Engineer: The surface this minibinder covers is a patch of strands, loops and a helix on a putative N-acetyltransferase from Galdieria, possibly a single domain of it.

The target sequence is MLDDTTLIIKSIPFSNKEIKVFFKRNTILDIKDLILLYKSVGWQKNSVNKLQKLTKNNLLISCFLELSTVKLNLIGFVLASSDCEYYSIIWDLMINPKFQNLGLGTELISLIINEIKKMEINNIILFADDEVINFYKKLGFVIEPNKTKVLFLSN

The starting binder is SARLYDLGPPPEGSESSGPPTPERLEPWADILERMDDEIESPDRSPSEKEAIAAARAQFIAYIEAAKRR

In silico complex, binder last:
Amino acid sequence: MLDDTTLIIKSIPFSNKEIKVFFKRNTILDIKDLILLYKSVGWQKNSVNKLQKLTKNNLLISCFLELSTVKLNLIGFVLASSDCEYYSIIWDLMINPKFQNLGLGTELISLIINEIKKMEINNIILFADDEVINFYKKLGFVIEPNKTKVLFLSN
Amino acid sequence: SARLYDLGPPPEGSESSGPPTPERLEPWADILERMDDEIESPDRSPSEKEAIAAARAQFIAYIEAAKRR
């Protein structure tokens, strides 16, 4: 389903067929669907008010599975907070476990990095546990050399 | 509330085509609030919470230093 929020469309092999997925920037989300996505990855974010604020005030990239010509299913999400000048922080990279290992997470992170760079923001930060750190290293992120401390130079 | 020092307005077209609205005075306030939420979140490991708290402290120091300019 193409509209003005659609960034790219991909057809991907899945279970002996092809699935069609839409990647969208700042599209309006059903908060119930977002709660279900958080739950699918084992996270406990279920406050409607907090999620509404989160999705209104930040840059979002969403991934949708096309179920029919008129129905999309939210299967992936990533978000960035920003001071709109110097720093962006990437939060909540998620892919529904049924659709993991298909390159969708890589695409989400690549898309949001590109959008942040279009805003001319120089510093992109995220927080990651050991289990996923190699994924981000392959994308060019570096671990802070001082035992995960973030250092900033004022001026 | 905390004001962000020397950060300038948002990039052109990020919020509106006009001047920044008065209600978006402190982008850092939203960032710091999100960090506080994550530090208390059951979804974050102790290691992640420590990293987020350290980054938060460094951002506060950066903001304070920028104010002294």
């Amino acid at each position: 389903m193409l509209d003005d929020t659609t960034l790219i469309i991909k057809s991907i092999p899945f279970s002996n067929k092809e699935i069609k997925v839409f990647f969208k920037r700042n599209t309006i989300l059903d908060i119930k669907d977002l709660i279900l996505l958080y739950k699918s990855v084992g996270w406990q974010k279920n406050s409607v008010n907090k999620l509404q604020k989160l999705t209104k005030n930040n840059l979002l990239i969403s991934c949708f599975l096309e179920l029919s010509t008129v129905k999309l299913n939210l299967i992936g999400f990533v978000l960035a907070s920003s001071d709109c000048e110097y720093y962006s922080i990437i939060w909540d990279l998620m892919i529904n476990p049924k659709f993991q290992n298909l390159g969708l997470g890589t695409e989400l992170i690549s898309l949001i990095i590109n959008e942040i760079k279009k805003m001319e923001i120089n510093n992109i930060i995220l927080f990651a546990d050991d289990e996923v750190i190699n994924f981000y290293k392959k994308l060019g992120f570096v671990i802070e050399p001082n035992k995960t401390k973030v250092l900033f130079l004022s001026n | 509330s905390a004001r962000l020092y020397d950060l300038g307005p948002p990039p052109e077209g990020s919020e509106s085509s006009g001047p920044p609205t008065p209600e978006r005075l402190e982008p850092w306030a939203d960032i710091l609030e999100r960090m506080d939420d994550e530090i208390e979140s059951p979804d974050r490991s102790p290691s992640e919470k420590e990293a987020i708290a350290a980054a938060r402290a460094q951002f506060i120091a950066y903001i304070e230093a920028a104010k002294r300019r």

What holds them together?

Analyst: Every structure and binding effect here is a computer prediction, not a measurement. The binder's first helix lies over target Trp91 and Asp83 and forms salt bridges with Lys45, Lys50, Lys53 and Asp92. Its second helix covers target Tyr87, Ile89, Ile125 and Phe127. Each mutant is compared with the parent, the best design so far.

Engineer: Should I expect tyrosine in place of binder Glu48 to boost binding?

Analyst: No, expect little change in predicted binding, so the parent stays. Glu48, on the second helix, sits near the like charge of target Asp129. Tyrosine removes that repulsion and reaches Phe127, but the pose shifts and binder Asp43 loses its salt bridge to target Lys45. The effects may cancel.

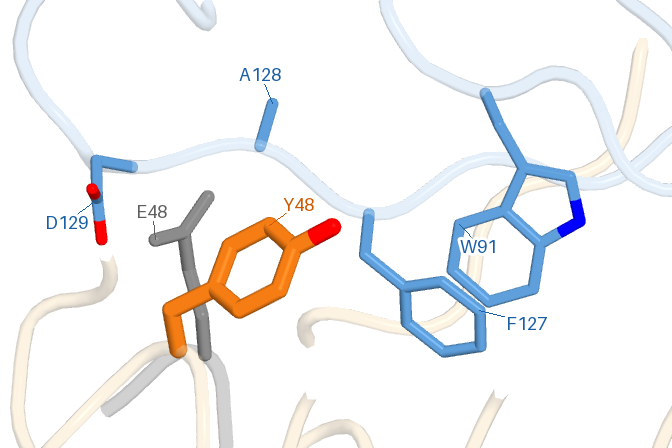
Tyrosine in place of Glu48 near target Phe127 and Asp129, with the old side chain gray, the new one orange and target residues blue. In every panel, a dashed line is a polar contact in that particular model; only those that persist from model to model count as bonds in the text.

Engineer: Does histidine in place of Leu7, with lysine in place of Ile31, improve binding, or is it a liability?

Analyst: It's predicted to be a severe liability, and is dropped. Loop residue Leu7 has no stable target contact, while Ile31, on the first helix, rests against target Ser82. The mutant has no reliable placement, so I can't read its contacts. Burying a charge at 31 could be costly, but neither replacement is tested alone.

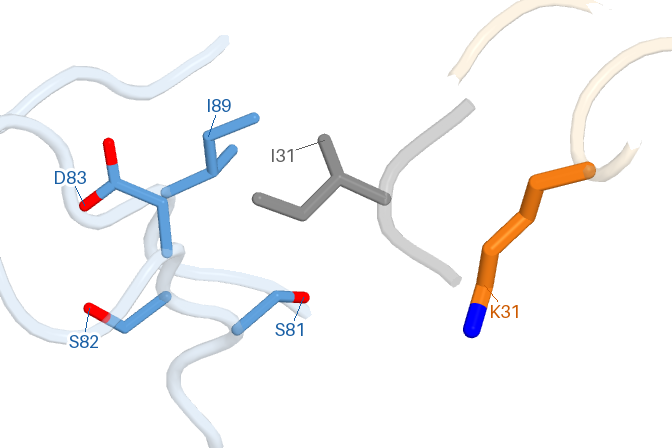
Lysine in place of Ile31, overlaid on the parent's pose near target Ser82, Asp83 and Ile89.

Engineer: What's the effect on binding of asparagine in place of Asp30 and phenylalanine in place of Glu33?

Analyst: Negative, by prediction, so the parent stands. On the first helix, position 30 only grazes the target either way, but Glu33 forms a salt bridge with target Lys53, and phenylalanine finds no steady partner. As the pose shifts, binder Met35 also leaves target Trp91. The lost bridge plausibly contributes.

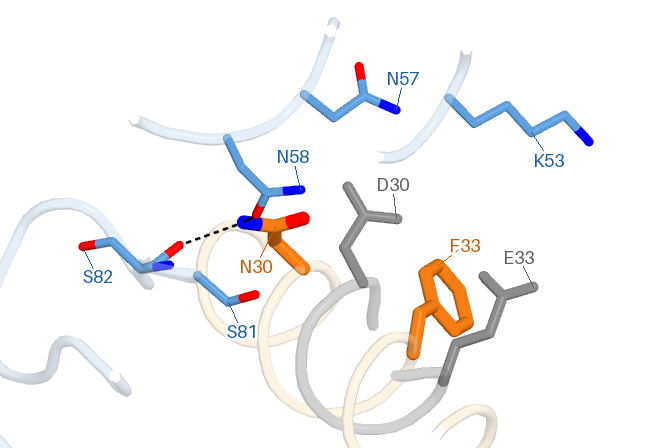
Asparagine in place of Asp30 and phenylalanine in place of Glu33, near target Lys53 and Ser82.

Engineer: Should I expect a boost from arginine in place of Ser17 and glutamate in place of Ser47?

Analyst: Yes, a boost is predicted, and this becomes the parent. Loop residue Ser17 has no lasting contact, whereas Arg17 makes a backbone hydrogen bond with target Tyr86. On the second helix, position 47 loses a faint touch on Asp129. The pose moves, bringing binder Arg24 against target Glu85. Closer engagement of that acidic loop may explain the gain, though I can't divide the credit.

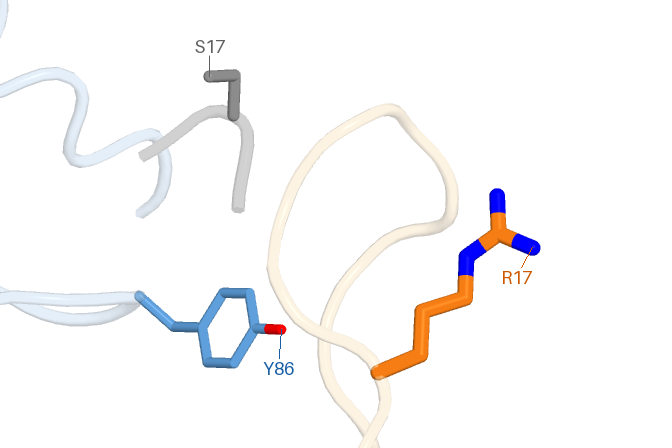
Arginine in place of Ser17 beside target Tyr86, with the old binder overlaid on the new pose.

Engineer: Do leucine in place of Pro27 and valine in place of Glu48 help or hurt?

Analyst: They improve predicted binding, and both are carried forward. Pro27, on the first helix, only brushes target Ser82 and Asp83, while leucine settles against Asp83 and Cys84. Valine keeps the contact with Asp129 without the like charge. In the shifted pose, binder Arg24 hydrogen-bonds to the Asp83 backbone and Arg44 pairs with target Asp92, though some hydrophobic contacts go. Since tyrosine at 48 brings no gain, charge removal may not be the whole explanation.

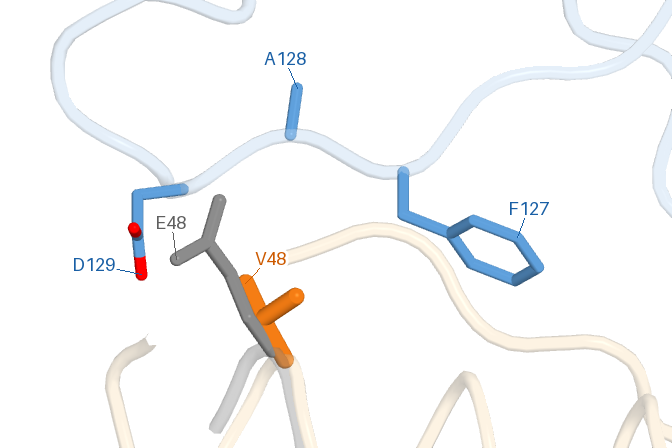
Valine in place of Glu48 beside target Phe127, Ala128 and Asp129.

Engineer: What's the effect of alanine in place of Leu4 and phenylalanine in place of Tyr62?

Analyst: Neutral in the prediction, so neither is kept. Loop position 4 trades contact with target Phe127 for a glancing one with Lys147. On the second helix, Phe62 lies against target Tyr86 and Tyr87 just as tyrosine does, suggesting the ring suffices in this parent.

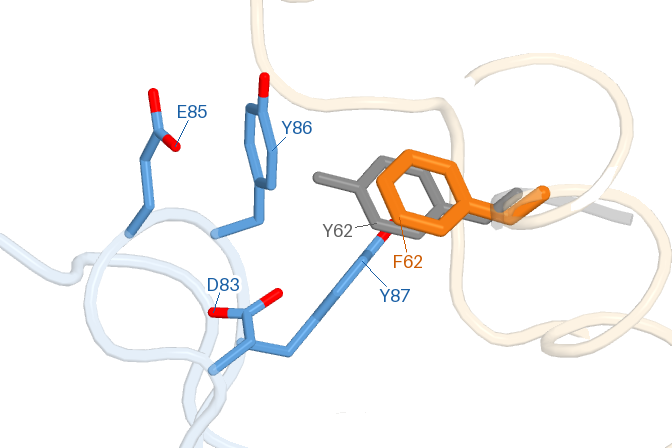
Phenylalanine in place of Tyr62 near target Tyr86 and Tyr87.

Engineer: Should I expect leucine in place of Arg17 and isoleucine in place of Val48 to boost binding?

Analyst: No, expect about the same binding, and the parent stays. Arg17 forms a salt bridge with target Glu85 in this parent, and leucine keeps only simple contact. Isoleucine extends from Asp129 to Phe127, Ala128 and Lys149. The added packing may offset the lost bridge, or neither may matter much.

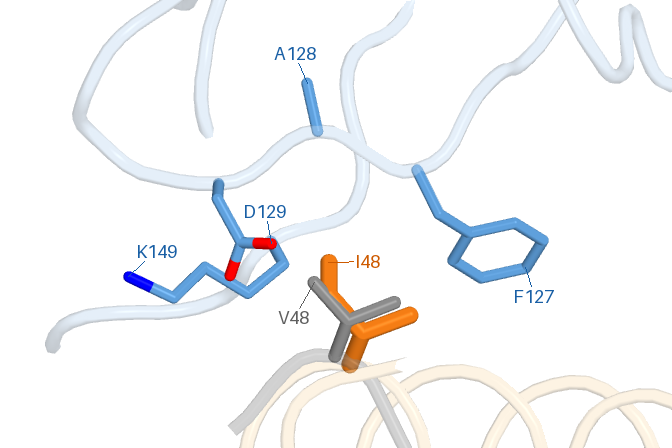
Isoleucine in place of Val48 among target Phe127, Ala128, Asp129 and Lys149.

Engineer: Does phenylalanine in place of Ala55 improve binding, or is it a liability?

Analyst: It improves modelled binding and makes the new parent. Ala55, on the second helix, reaches only target Phe127. The ring spans Ile125, Phe127 and Val150, probably shielding hydrophobic strand surface that a methyl group leaves open. The pose also adjusts, and binder Tyr62 gains a hydrogen bond to target Asp83. With a single replacement, the credit is clear.

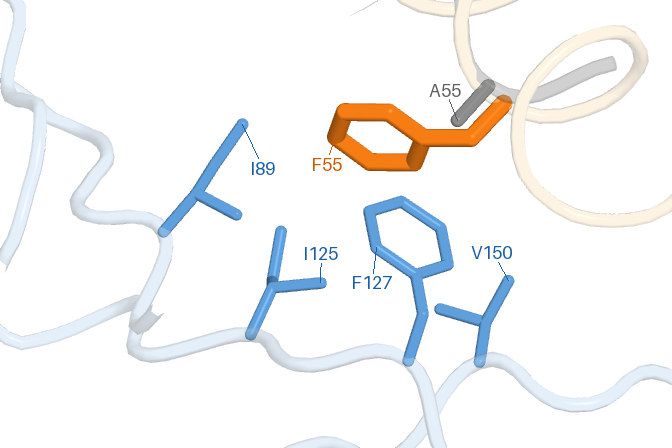
Phenylalanine in place of Ala55 beside target Ile125, Phe127 and Val150.

Engineer: What's the effect of arginine in place of Leu4 and glutamine in place of Asp37?

Analyst: Neutral, as computed, so the parent is unchanged. Neither residue at 4 holds the target steadily in this comparison. Glutamine gives up the first helix's salt bridge from Asp37 to target Lys50, which suggests that bridge is dispensable.

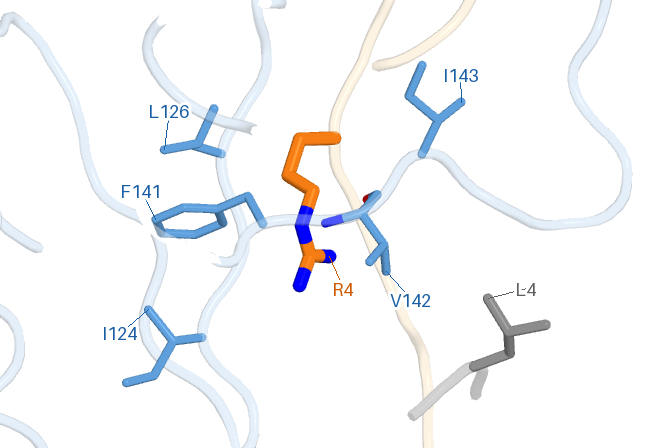
Arginine in place of Leu4 near target Ile124, Leu126 and Phe141, with the old binder overlaid on the new pose.

Engineer: Should I expect a boost from phenylalanine in place of Tyr5 and alanine in place of Phe55?

Analyst: No, expect a decline in binding, and the mutant is set aside. Loop position 5 sits closer against target Glu144, but Ala55 keeps only Phe127, giving up Ile125 and Val150. Binder Tyr62 also loses its hydrogen bond to Asp83. That undoes the earlier gain at 55, making alanine the likely cause.

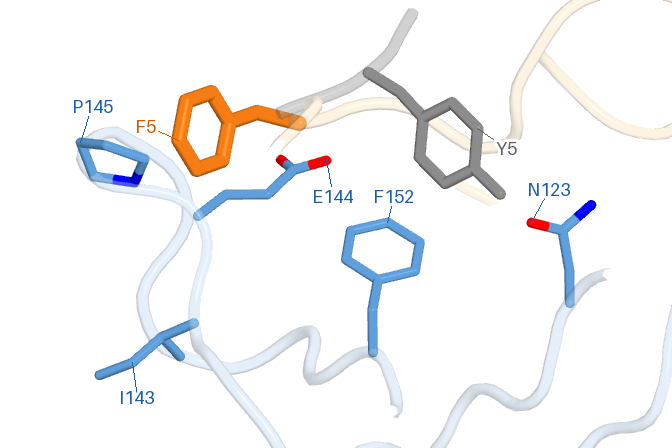
Phenylalanine in place of Tyr5 near target Ile143, Glu144 and Pro145.

Engineer: Are tyrosine in place of Arg24 and phenylalanine in place of Glu38 an improvement or a liability?

Analyst: A large predicted liability, so both are discarded. Both sit on the first helix. Arg24 hydrogen-bonds to the target's Asp83 backbone and pairs with Glu85, while tyrosine merely leans on Cys84. Phe38 touches Leu54, Trp91 and Asp92 but forfeits glutamate's salt bridge to Lys45. Binder Arg34 loses its bridge to Asp92 too. The rings apparently can't make up for these charge pairs.

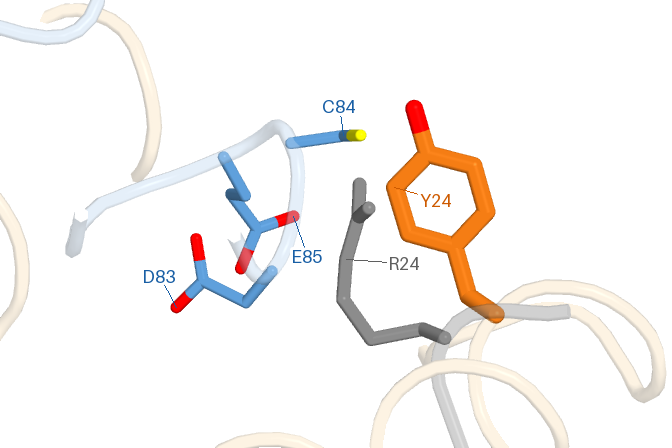
Tyrosine in place of Arg24 beside target Asp83, Cys84 and Glu85.

Engineer: What's the effect of aspartate in place of Glu33 and lysine in place of Arg34?

Analyst: Predicted to be neutral, and the parent remains. Despite a shift in pose, Asp33 still pairs with target Lys53. Lys34, like arginine, bridges to Asp92 and lies against Leu54 and Trp91. Charge seems to matter more here than exact shape.

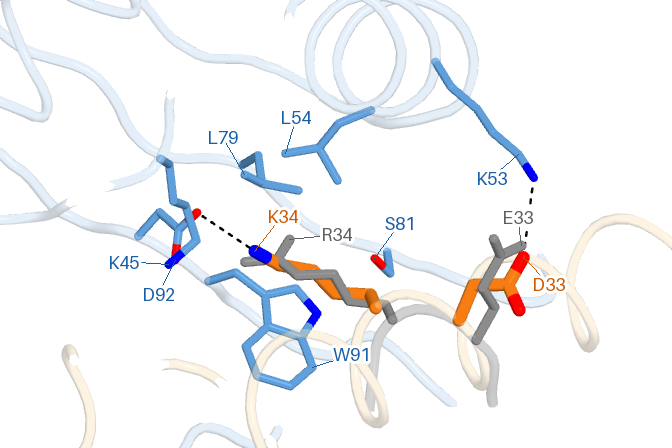
Aspartate in place of Glu33 and lysine in place of Arg34, near target Lys53, Leu54, Trp91 and Asp92.

Engineer: Should I expect glutamine in place of Met35 to boost binding?

Analyst: No, expect a steep decline, so methionine stays. From the first helix, Met35 presses against target Trp91. Glutamine is similar in length but polar, and only skims Ile89. The pose shifts, binder Arg44 approaches the like charge of target Lys45, and Tyr62 loses its hydrogen bond. The tryptophan probably needs a nonpolar partner here.

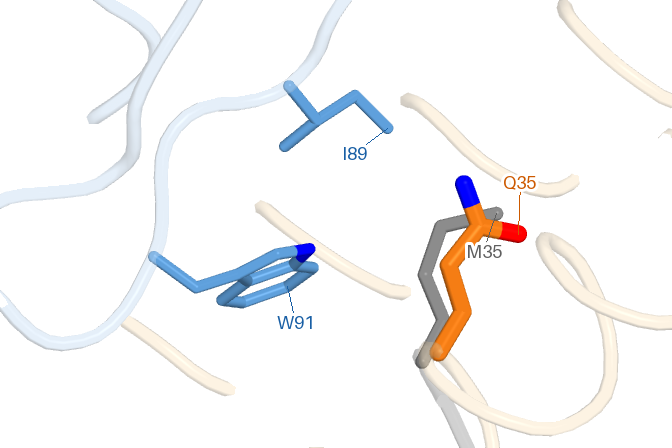
Glutamine in place of Met35 near target Ile89 and Trp91.

Engineer: Does lysine in place of Arg34, on its own, help or hurt?

Analyst: Neither; it's neutral in the model and isn't adopted. Lysine preserves the bridge to target Asp92, the contacts with Leu54 and Trp91, and the unfavorable closeness to Lys45. Either long, positive side chain appears to serve.

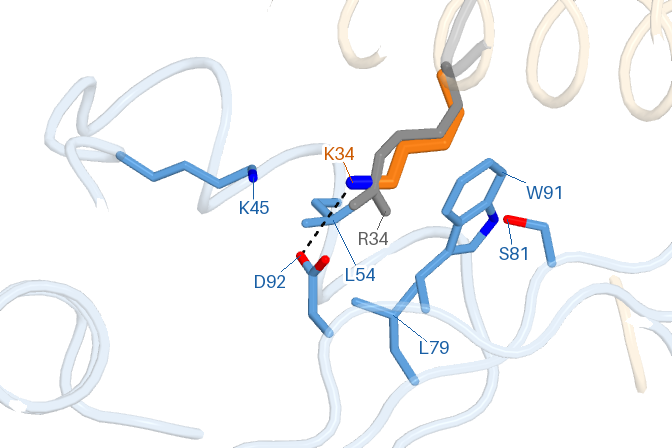
Lysine in place of Arg34 among target Lys45, Leu54, Trp91 and Asp92.

Engineer: What's the effect of proline in place of Leu4 and phenylalanine in place of Tyr5?

Analyst: Neutral, by prediction, so the parent holds. Pro4 gains contact with target Asn58. Phe5 leaves tyrosine's light touch on Glu144 for a patch including Leu59, Ala80 and Met119. These new contacts don't explain the flat result, although this end of the binder may simply be mobile.

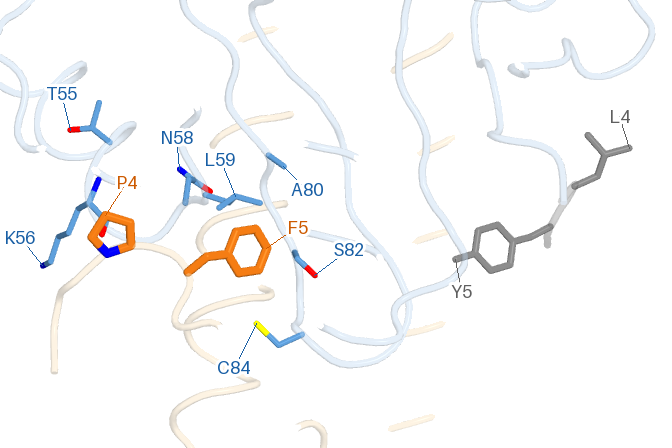
Proline in place of Leu4 and phenylalanine in place of Tyr5 near target Asn58, Leu59 and Ala80, with the old binder overlaid on the new pose.

Engineer: Should I expect a boost from histidine in place of Arg24 and tryptophan in place of Met35?

Analyst: No, a large decline is predicted, and neither is kept. Histidine touches target Glu85 but loses arginine's salt bridge and backbone hydrogen bond. Trp35 still meets Trp91 and adds Ile89, yet the pose shifts and binder Tyr62 leaves target Asp83 and Tyr87. Tryptophan may be too bulky, though the loss of Arg24 confounds that reading.

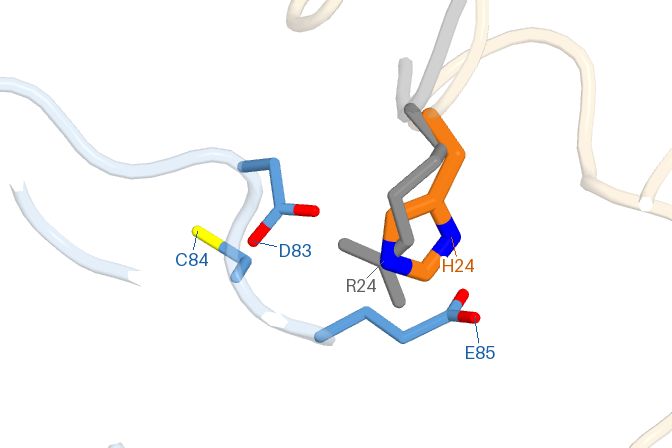
Histidine in place of Arg24 beside target Asp83, Cys84 and Glu85.

Engineer: Does tyrosine in place of Leu7, with phenylalanine in place of Arg24, improve binding, or is it a liability?

Analyst: It's a predicted liability, so the parent stays. Unlike leucine, Tyr7 engages the target, making a backbone hydrogen bond with Tyr87 and contact with Phe152. But Phe24 only grazes the loop that arginine grips, and binder Arg44 loses its bridge to Asp92. Every mutant lacking Arg24 fares worse, which implicates it, although each carries another replacement.

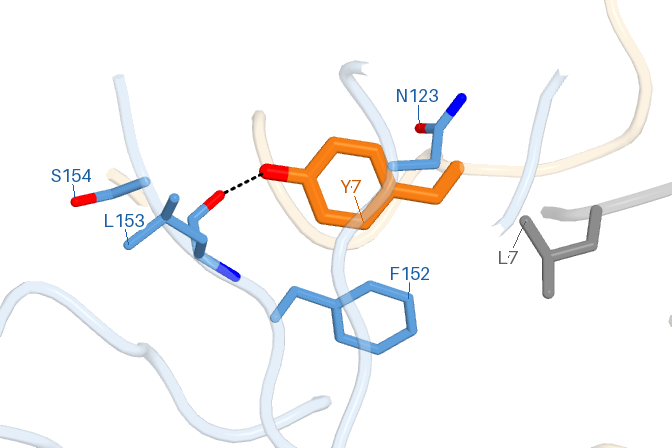
Tyrosine in place of Leu7 near target Phe152, with the old binder overlaid on the new pose.

Engineer: Which design comes out best overall?

Analyst: The one carrying Arg17, Leu27, Glu47, Val48 and Phe55. It's predicted to bind far better than the start, with a confidently modelled interface.

Its sequence is SARLYDLGPPPEGSESRGPPTPERLELWADILERMDDEIESPDRSPEVKEAIAAFRAQFIAYIEAAKRR

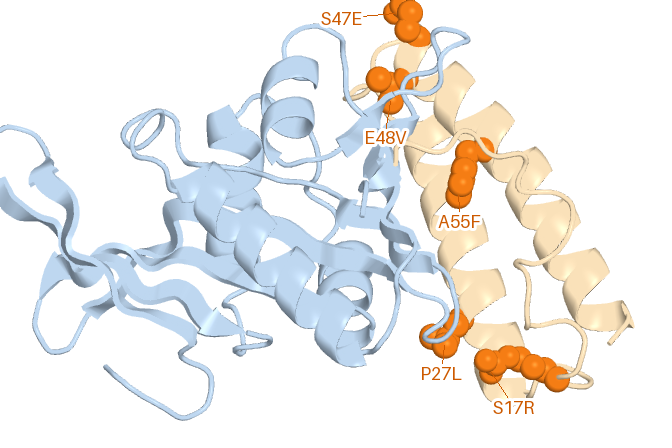
The final complex, with the target pale blue, the binder pale orange and side chains that differ from the start as orange spheres.

Engineer: So what does this target want from a binder?

Analyst: The predictions favor a large hydrophobic ring at binder position 55, over target Ile125, Phe127 and Val150, and methionine at 35 against Trp91. Those have the clearest evidence. Paired replacements also point to arginine at 24 for the acidic Asp83 to Glu85 loop, leucine at 27 beside it, isoleucine retained at 31, and a branched nonpolar residue at 48 near Asp129.

They favor keeping charges matched too: an acid at 33 for target Lys53, glutamate at 38 for Lys45, and arginine or lysine at 34 for Asp92. The bridge from 37 looks optional, and changes at 4 and 5 offer no evident gain. Avoid shrinking 55, making 35 polar, or trading the charges at 24, 33 and 38 for aromatic rings.